Designing a minibinder against an Acidianus Mrr domain protein

An arginine on a target helix, paired with acidic side chains of the starting binder, was the most distinctive residue of this site. The target was a type IV restriction endonuclease Mrr domain-containing protein from Acidianus, and the binder had 64 residues. All the complexes were modelled, so structures and binding outcomes alike were predictions rather than measurements.

Target sequence: MKINDLTRIIEDLGFHIERIENIERGIRIFIKENFYIDIIEENNEWILYYVRKVECKNLHLIREKIKKRNQEILNRGYITGIYFLSNSCNIVVVKKLKNGKDEKLWDEYFNMIKIADLVT

Starting binder: QSAEDFGDSFDILLVPLVLIDLWYEVSEEEIDELEEKLIGMTLREQVEYLKKNYPKVVEKVLKQ

Predicted structure:
Amino acid sequence: MKINDLTRIIEDLGFHIERIENIERGIRIFIKENFYIDIIEENNEWILYYVRKVECKNLHLIREKIKKRNQEILNRGYITGIYFLSNSCNIVVVKKLKNGKDEKLWDEYFNMIKIADLVT
Amino acid sequence: QSAEDFGDSFDILLVPLVLIDLWYEVSEEEIDELEEKLIGMTLREQVEYLKKNYPKVVEKVLKQ
């Protein structure tokens, strides 16, 4: 999938792209609404990251919500957890797409956003 | 999904997965202290800190 198609879809969903960066094995798209997504190619597969910034004072509540939902989330094929980046507290949702299909990418990110909502 | 499914990118996931295991194993006070320390570290520093201070949990996560 071309990057222009990705950005168009994100904007059509009502999000504002702040910037796009190349990373070692993929791209990172920063969204003004306090999250970023990574699309990384590894071993001929796509690894999708959804990282949402959260208030560090809320980590205790977020831990309890993740503990409650973790098995359900794993059973759906996702990994979630707390992620620390440069004095920032975040939740992360991760999905591996085998032999990735471009059109399914957005369905996966939509699901990943909903999972993030469940634990915040 | 296991550590093996993610290949070399698994280092990025090590911290979240180790923390989840620790949430069930150690007190909330210890978790609060640990997370406060990790917030100020780079990812590499976080991974090395967990390998040093919680080696059995790290090993368990890496074998999954």
């Amino acid at each position: 999938m071309k990057i222009n198609d990705l950005t168009r879809i994100i904007e059509d969903l009502g999000f504002h792209i702040e910037r796009i960066e190349n990373i070692e094995r993929g791209i990172r798209i920063f969204i003004k609404e306090n999250f970023y997504i990574d699309i990384i190619e590894e071993n001929n597969e796509w690894i999708l990251y959804y990282v949402r910034k959260v208030e560090c004072k809320n980590l205790h509540l977020i831990r309890e919500k993740i503990k409650k939902r973790n098995q359900e989330i794993l059973n759906r094929g996702y990994i979630t957890g707390i992620y620390f980046l440069s004095n920032s507290c975040n939740i992360v949702v991760v999905k591996k797409l085998k032999n990735g299909k471009d059109e399914k990418l957005w369905d996966e990110y939509f699901n990943m956003i909903k999972i993030a909502d469940l634990v915040t | 999904q296991s550590a093996e499914d993610f290949g070399d990118s698994f280092d990025i996931l090590l911290v979240p997965l180790v923390l989840i295991d620790l949430w069930y194993e150690v007190s909330e006070e210890e978790i609060d202290e640990l997370e406060e320390k990790l917030i100020g570290m780079t990812l590499r520093e976080q991974v090395e800190y967990l390998k040093k201070n919680y080696p059995k949990v790290v090993e368990k996560v890496l074998k999954q």

The binder's first helix lay across target strands bearing Y49, Y83, V92 and V94, and reached K67 on the target helix. Its second helix covered target F84 and offered D32 and E35 to the arginine, R63. Each mutant was compared with its parent, the best design up to that point.

1. D5N+I31M ranked worse than the parent. Binder position 5 had no stable contact as either aspartate or asparagine, and methionine at 31 rested against target R63 much as isoleucine had. The contacts did not explain the decline.

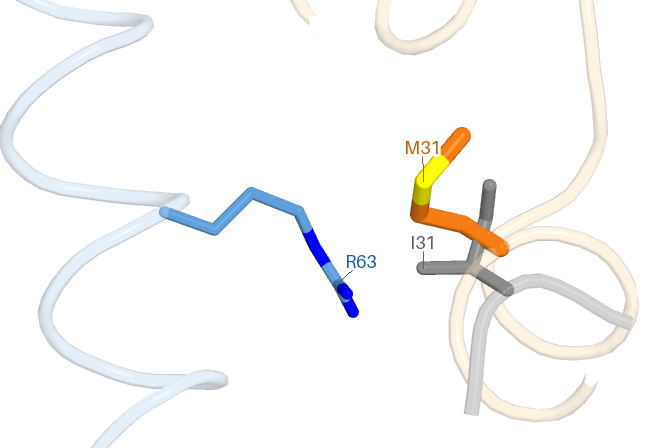
I31M beside target R63, with the old side chain in gray, the new one in orange and the target residue in blue. Dashes in these pictures mark polar contacts in a single prediction; the text follows the consensus of the predictions, so the two can differ.

2. L13I+L43W was predicted to weaken binding greatly. In the parent, L13 lay against target Y49 and V94, while L43, in the third helix, met target Y83. The mutant could not be placed reliably on the target. Branching close to the backbone at 13 or a bulky indole at 43 may have spoiled the fit, even though both side chains stayed hydrophobic.

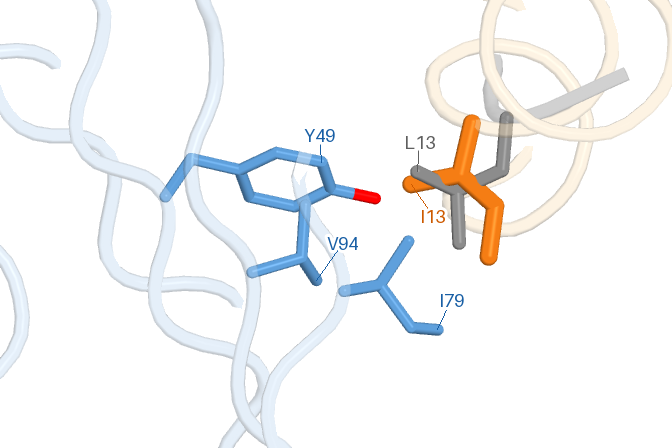
L13I with target Y49, I79 and V94.

3. S9P+Y24F was predicted to strengthen binding and became the parent. Serine at the start of the first helix had only grazed target E42 and Y49, whereas proline settled against target I23 and I40. Binder F24 still leaned on target K67 but lacked the tyrosine's hydrogen bond to its backbone. The binder shifted, and its loop residues F6 and G7 gained backbone hydrogen bonds to target Y83 and R28, respectively. Proline often suits the first turn of a helix and may have helped position this loop, although neither mutation was tested alone.

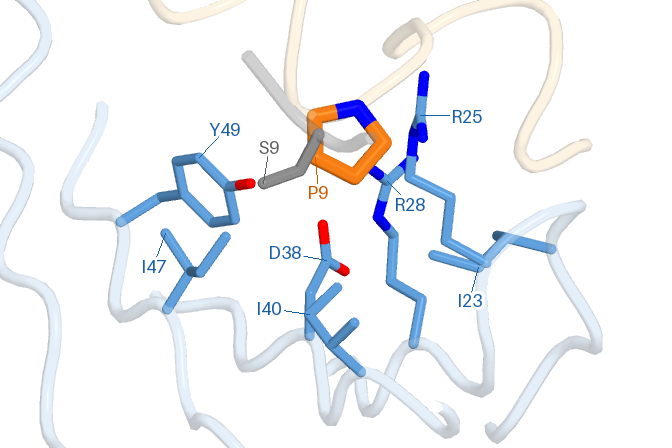
S9P, with the old binder laid onto the new pose, near target I23, R25, R28, I40 and Y49.

4. I12V+I39L ranked about level with the parent, which was retained. The smaller valine still reached target Y49 and Y83. Leucine at 39 kept the contacts with target C56, F84, N87 and C89 and added S88, but lost the backbone hydrogen bond to N87. Binder Q46 also stopped resting against target F84. These conservative exchanges were apparently tolerated, or their effects cancelled.

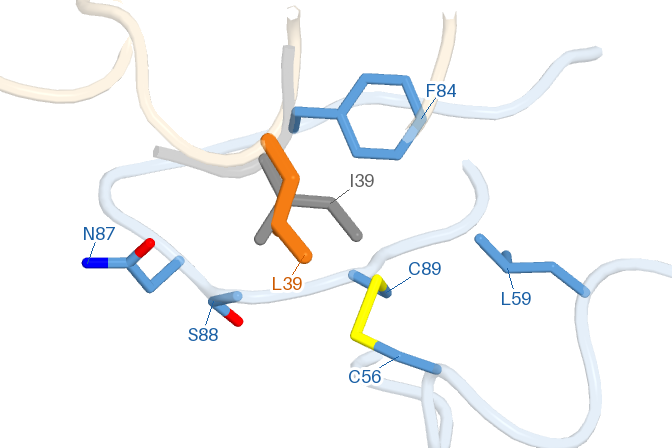
I39L among target C56, L59, F84, N87, S88 and C89.

5. I12Y+L38I was expected to reduce affinity. Tyrosine at 12 reached target V92 as well as Y49 and Y83, and position 38 stayed against target F84. Binder F10 gained contact with target R25, but F6 lost its backbone hydrogen bond to target Y83, and Q46 its packing against target F84. The larger ring may have won its extra contact by disturbing its neighbours.

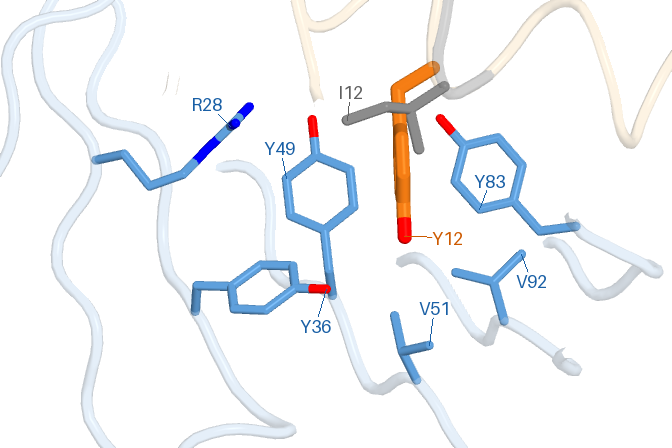
I12Y with target residues including Y49, Y83 and V92.

6. L13A+E28K was predicted to diminish binding. Alanine at 13 gave up the leucine's contact with target V94, while lysine at 28 lay against target H60, which the glutamate had only brushed. Lost hydrophobic contact was one plausible cost, and a positive charge near target R63 and K67 was another.

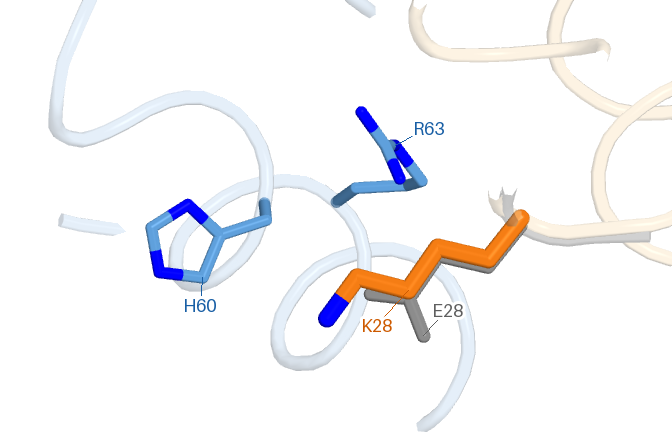
E28K beside target H60 and R63.

7. W23N+E35N ranked far worse. Binder W23 had spread across target R63, I66, K67 and I82, with a backbone hydrogen bond to K67. Binder E35 had formed a salt bridge with target R63 and touched F84. No dependable placement emerged for the mutant. Asparagine offers neither a broad nonpolar surface nor a negative charge, so either mutation could have loosened the hold on the target helix.

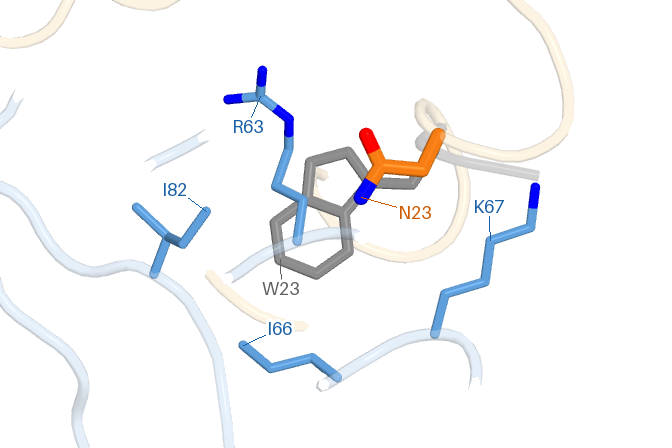
W23N with target R63, I66, K67 and I82.

8. Q1I+W23M was predicted to boost binding, and both mutations were carried forward. Isoleucine at 1 kept the backbone hydrogen bond to target R19 and added a nonpolar contact with L85. Methionine at 23 preserved the tryptophan's contacts except that with target I82. Nearby, binder E28 gained a salt bridge to target K67, and binder E35 nestled against target L59 and R63. A slimmer, flexible side chain at 23 may have let these glutamates settle, but the new contact at the amino terminus could also have accounted for the gain.

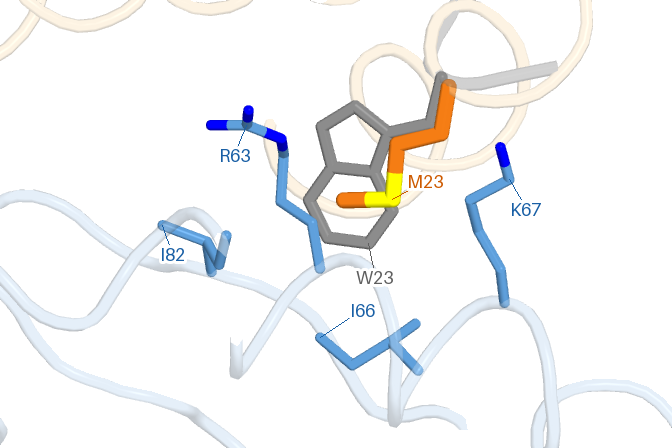
W23M with target R63, I66, K67 and I82.

9. F6N+I12E was expected to reduce affinity sharply. Binder F6 had sat among target R28, Y36, Y49, V51 and Y83, with a backbone hydrogen bond to Y83, and asparagine held none of these contacts. Glutamate at 12 merely skimmed the tyrosines that isoleucine had covered. The binder moved and found some new contacts, but its I1 and A3 lost their backbone hydrogen bonds to target R19 and E21. This largely aromatic patch probably offered the polar groups little in return for leaving water.

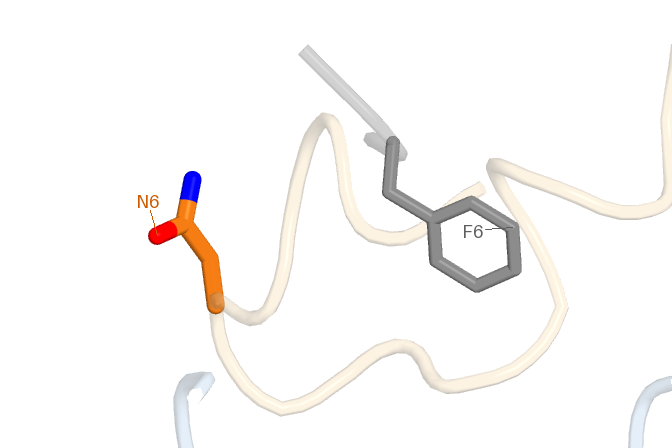
F6N, with the old binder laid onto the new pose and no target residue near enough to be drawn.

10. For L19I+E35R, the prediction was much weaker binding. Isoleucine at 19 made fuller contact with target I82 and F84. Arginine at 35 lay against target C56, F84 and C89, but the salt bridge to R63 was gone. Farther away, binder A3 lost its backbone hydrogen bonds to target E21 and R28. Reversing a charge beside the target arginine seemed the likelier cause, although the pairing left this unproven.

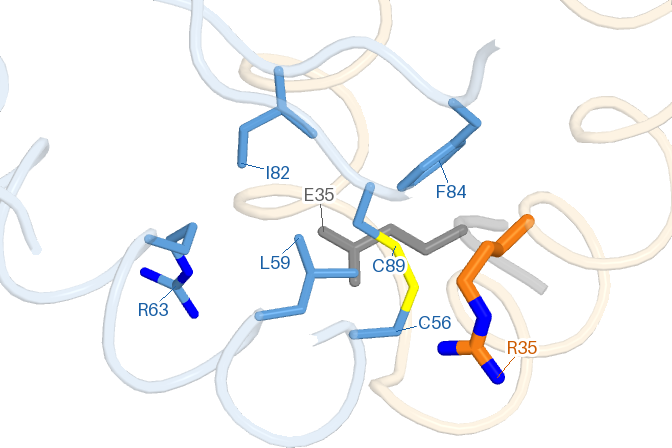
E35R among target C56, L59, R63, I82, F84 and C89.

11. G7Y+G40H ranked below the parent. Histidine at 40 gained a hydrogen bond to target N87. Tyrosine at 7, however, lost the glycine's backbone hydrogen bond to target R28 and scarcely reached target I23 and E24, while binder F6 slipped off target Y49 and V51. Glycine can adopt backbone angles that other residues resist, and the loop may have depended on that freedom.

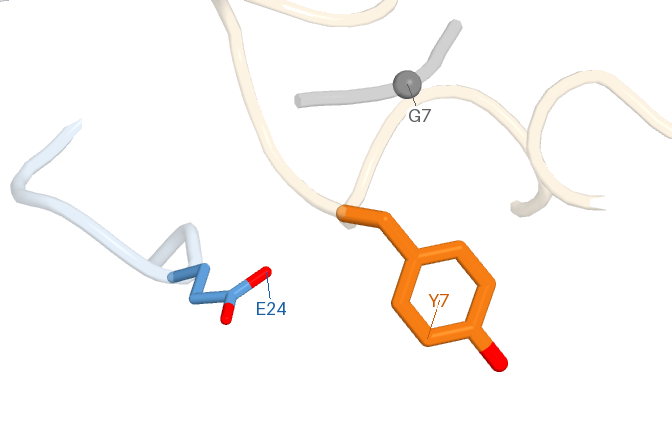
G7Y near target E24, with the old binder laid onto the new pose.

12. D8R+L43I was predicted to weaken binding. Arginine at 8 replaced a close approach of like charges with a salt bridge to target E24, and position 43 remained against target Y83. These seemingly favorable contacts did not explain the result. One possibility was that the adjacent target R25 made a positive charge less welcome than E24 alone suggested.

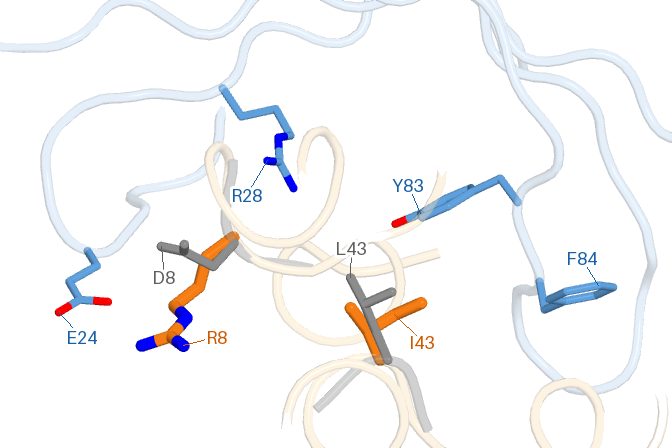
D8R+L43I with target E24, R28, Y83 and F84.

13. D5W+M23W was predicted to diminish binding substantially. Tryptophan at 23 regained contact with target I82. Aspartate at 5 had hardly touched the target, but tryptophan there pressed against target R28 and Y36, and binder I1 and A3 lost their backbone hydrogen bonds to the target. Because earlier parents had accommodated W23, disruption of the loop by W5 was a reasonable suspicion, though the reversion may have contributed.

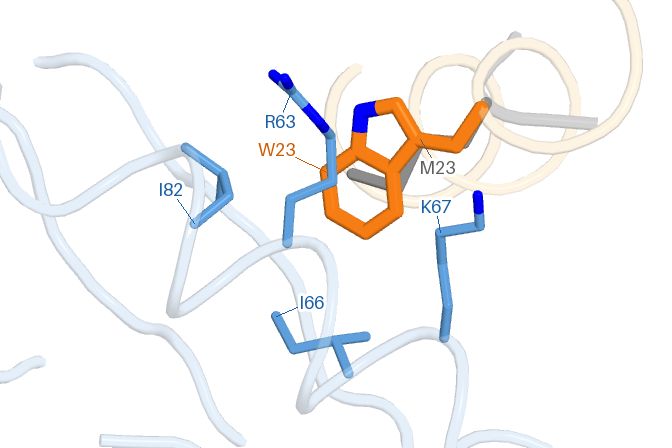
M23W with target R63, I66, K67 and I82.

14. P16I+D21L was expected to enhance affinity and became the new parent. Isoleucine at 16 kept the contact with target V92 but not G81, position 21 had no lasting contact before or after, and binder L43 left target Y83. The contacts therefore offered no clear explanation. Proline within a helix interrupts its hydrogen bonding, and aspartate favors helices less than leucine does, so the benefit may have come from a steadier first helix.

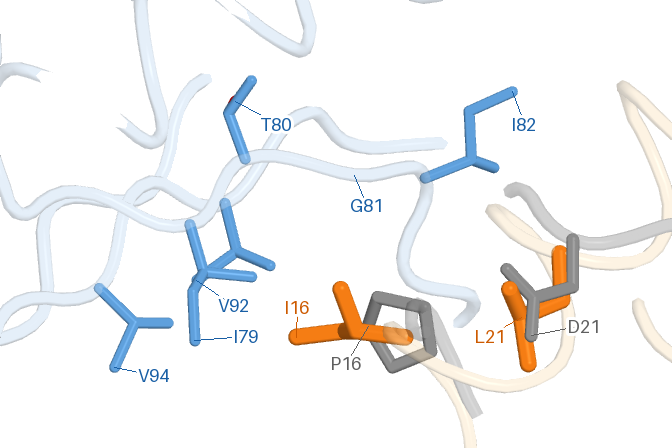
P16I+D21L with target I79, T80, G81, I82, V92 and V94.

15. F6Q+E35D ranked far below the parent. Glutamine at 6 kept the backbone hydrogen bond to target Y83, but traded packing against Y49, V51 and Y83 for F30 and L85. Aspartate at 35 retained the salt bridge to target R63 and the contact with F84, yet no longer lay along L59 and R63. Keeping these polar bonds was not enough, which suggested that the phenyl ring, the glutamate's extra length, or both mattered.

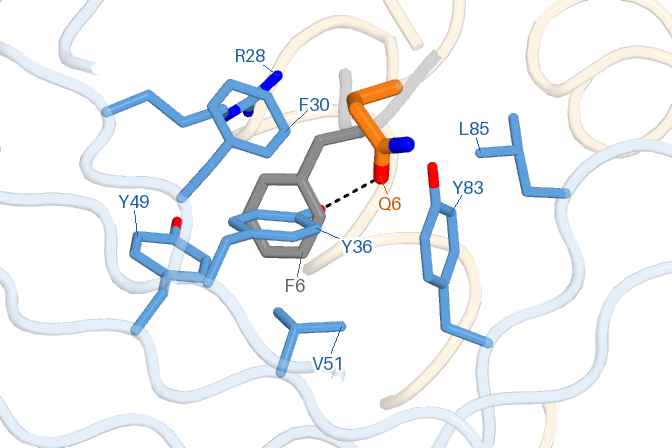
F6Q among target R28, F30, Y36, Y49, V51, Y83 and L85.

16. With D5G+M23Q, a large reduction in affinity was expected. Position 5 stayed at the margin of the interface, although binder I1 lost its hold on target R19 and L85. Methionine at 23 had engaged target R63, I66, K67 and I82 in this parent, whereas glutamine only grazed K67. The two side chains are similar in length, so polarity was a plausible problem, and glycine may also have made the loop too mobile.

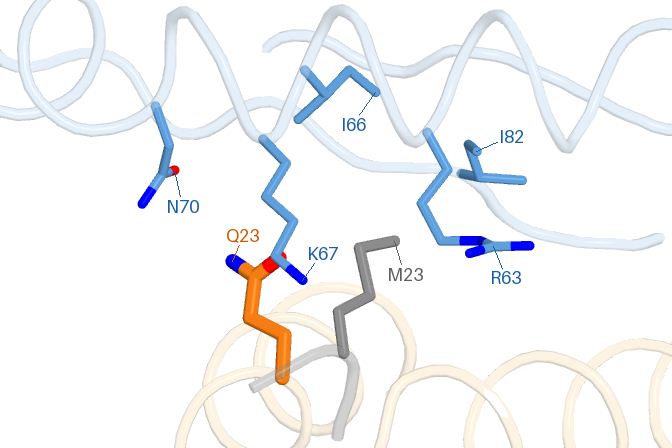
M23Q with target R63, I66, K67, N70 and I82.

17. F6Y+I12V was predicted to weaken binding. Like glutamine before it, tyrosine at 6 kept the backbone hydrogen bond to target Y83 but left Y49 and V51 for F30 and L85. Valine at 12 touched target Y83 but no longer Y49. Since I12V had been tolerated in mutant 4, albeit in another background, the added hydroxyl at 6 was the more likely cause.

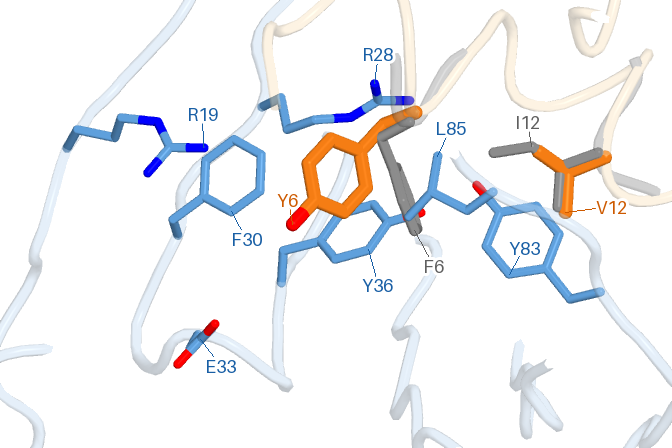
F6Y+I12V with target residues including R28, F30, Y36, Y83 and L85.

The best design overall was mutant 14, which carried Q1I+S9P+P16I+D21L+W23M+Y24F. It ranked far better than the starting binder, and its interface was predicted with confidence.

Final binder: ISAEDFGDPFDILLVILVLILLMFEVSEEEIDELEEKLIGMTLREQVEYLKKNYPKVVEKVLKQ

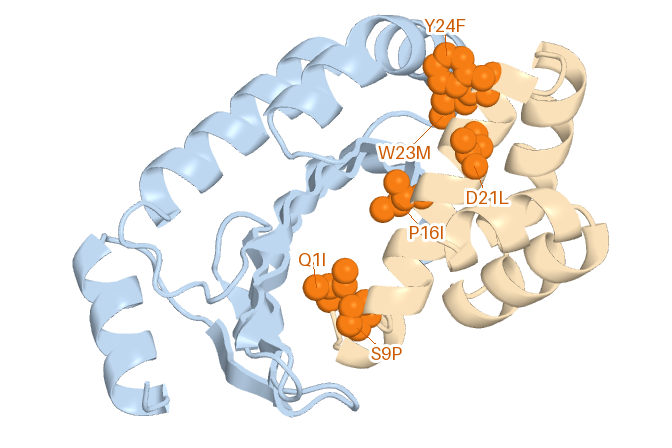
The whole final complex, with the target in pale blue, the binder in pale orange and the side chains that differ from the start as orange spheres.

The predictions favored a binder that held both the target's strands and its basic helix, although paired mutations made each single-position preference an inference. On the strands, they favored phenylalanine at binder position 6, seated among target R28, Y36, Y49, V51 and Y83. Around it, the best design had isoleucine at 1, glycine at 7 and proline at 9, with backbone hydrogen bonds securing the loop. Medium-sized aliphatic side chains at 12, 13, 16 and 17 covered the adjoining hydrophobic surface from a helix with no internal proline.

At the target helix, the predictions favored a flexible nonpolar methionine at binder position 23, phenylalanine at 24 and acidic residues at 28, 32 and especially 35, where glutamate both paired with target R63 and lay along it. Aliphatic residues at 38 and 39 covered target F84. The changes to avoid were those found in poorly ranked mutants: polar side chains at 6 or 23, a charge or large ring at 12, replacement of the leucine at 13, bulky residues at 5 or 7, and a shorter, neutral or positive side chain at 35.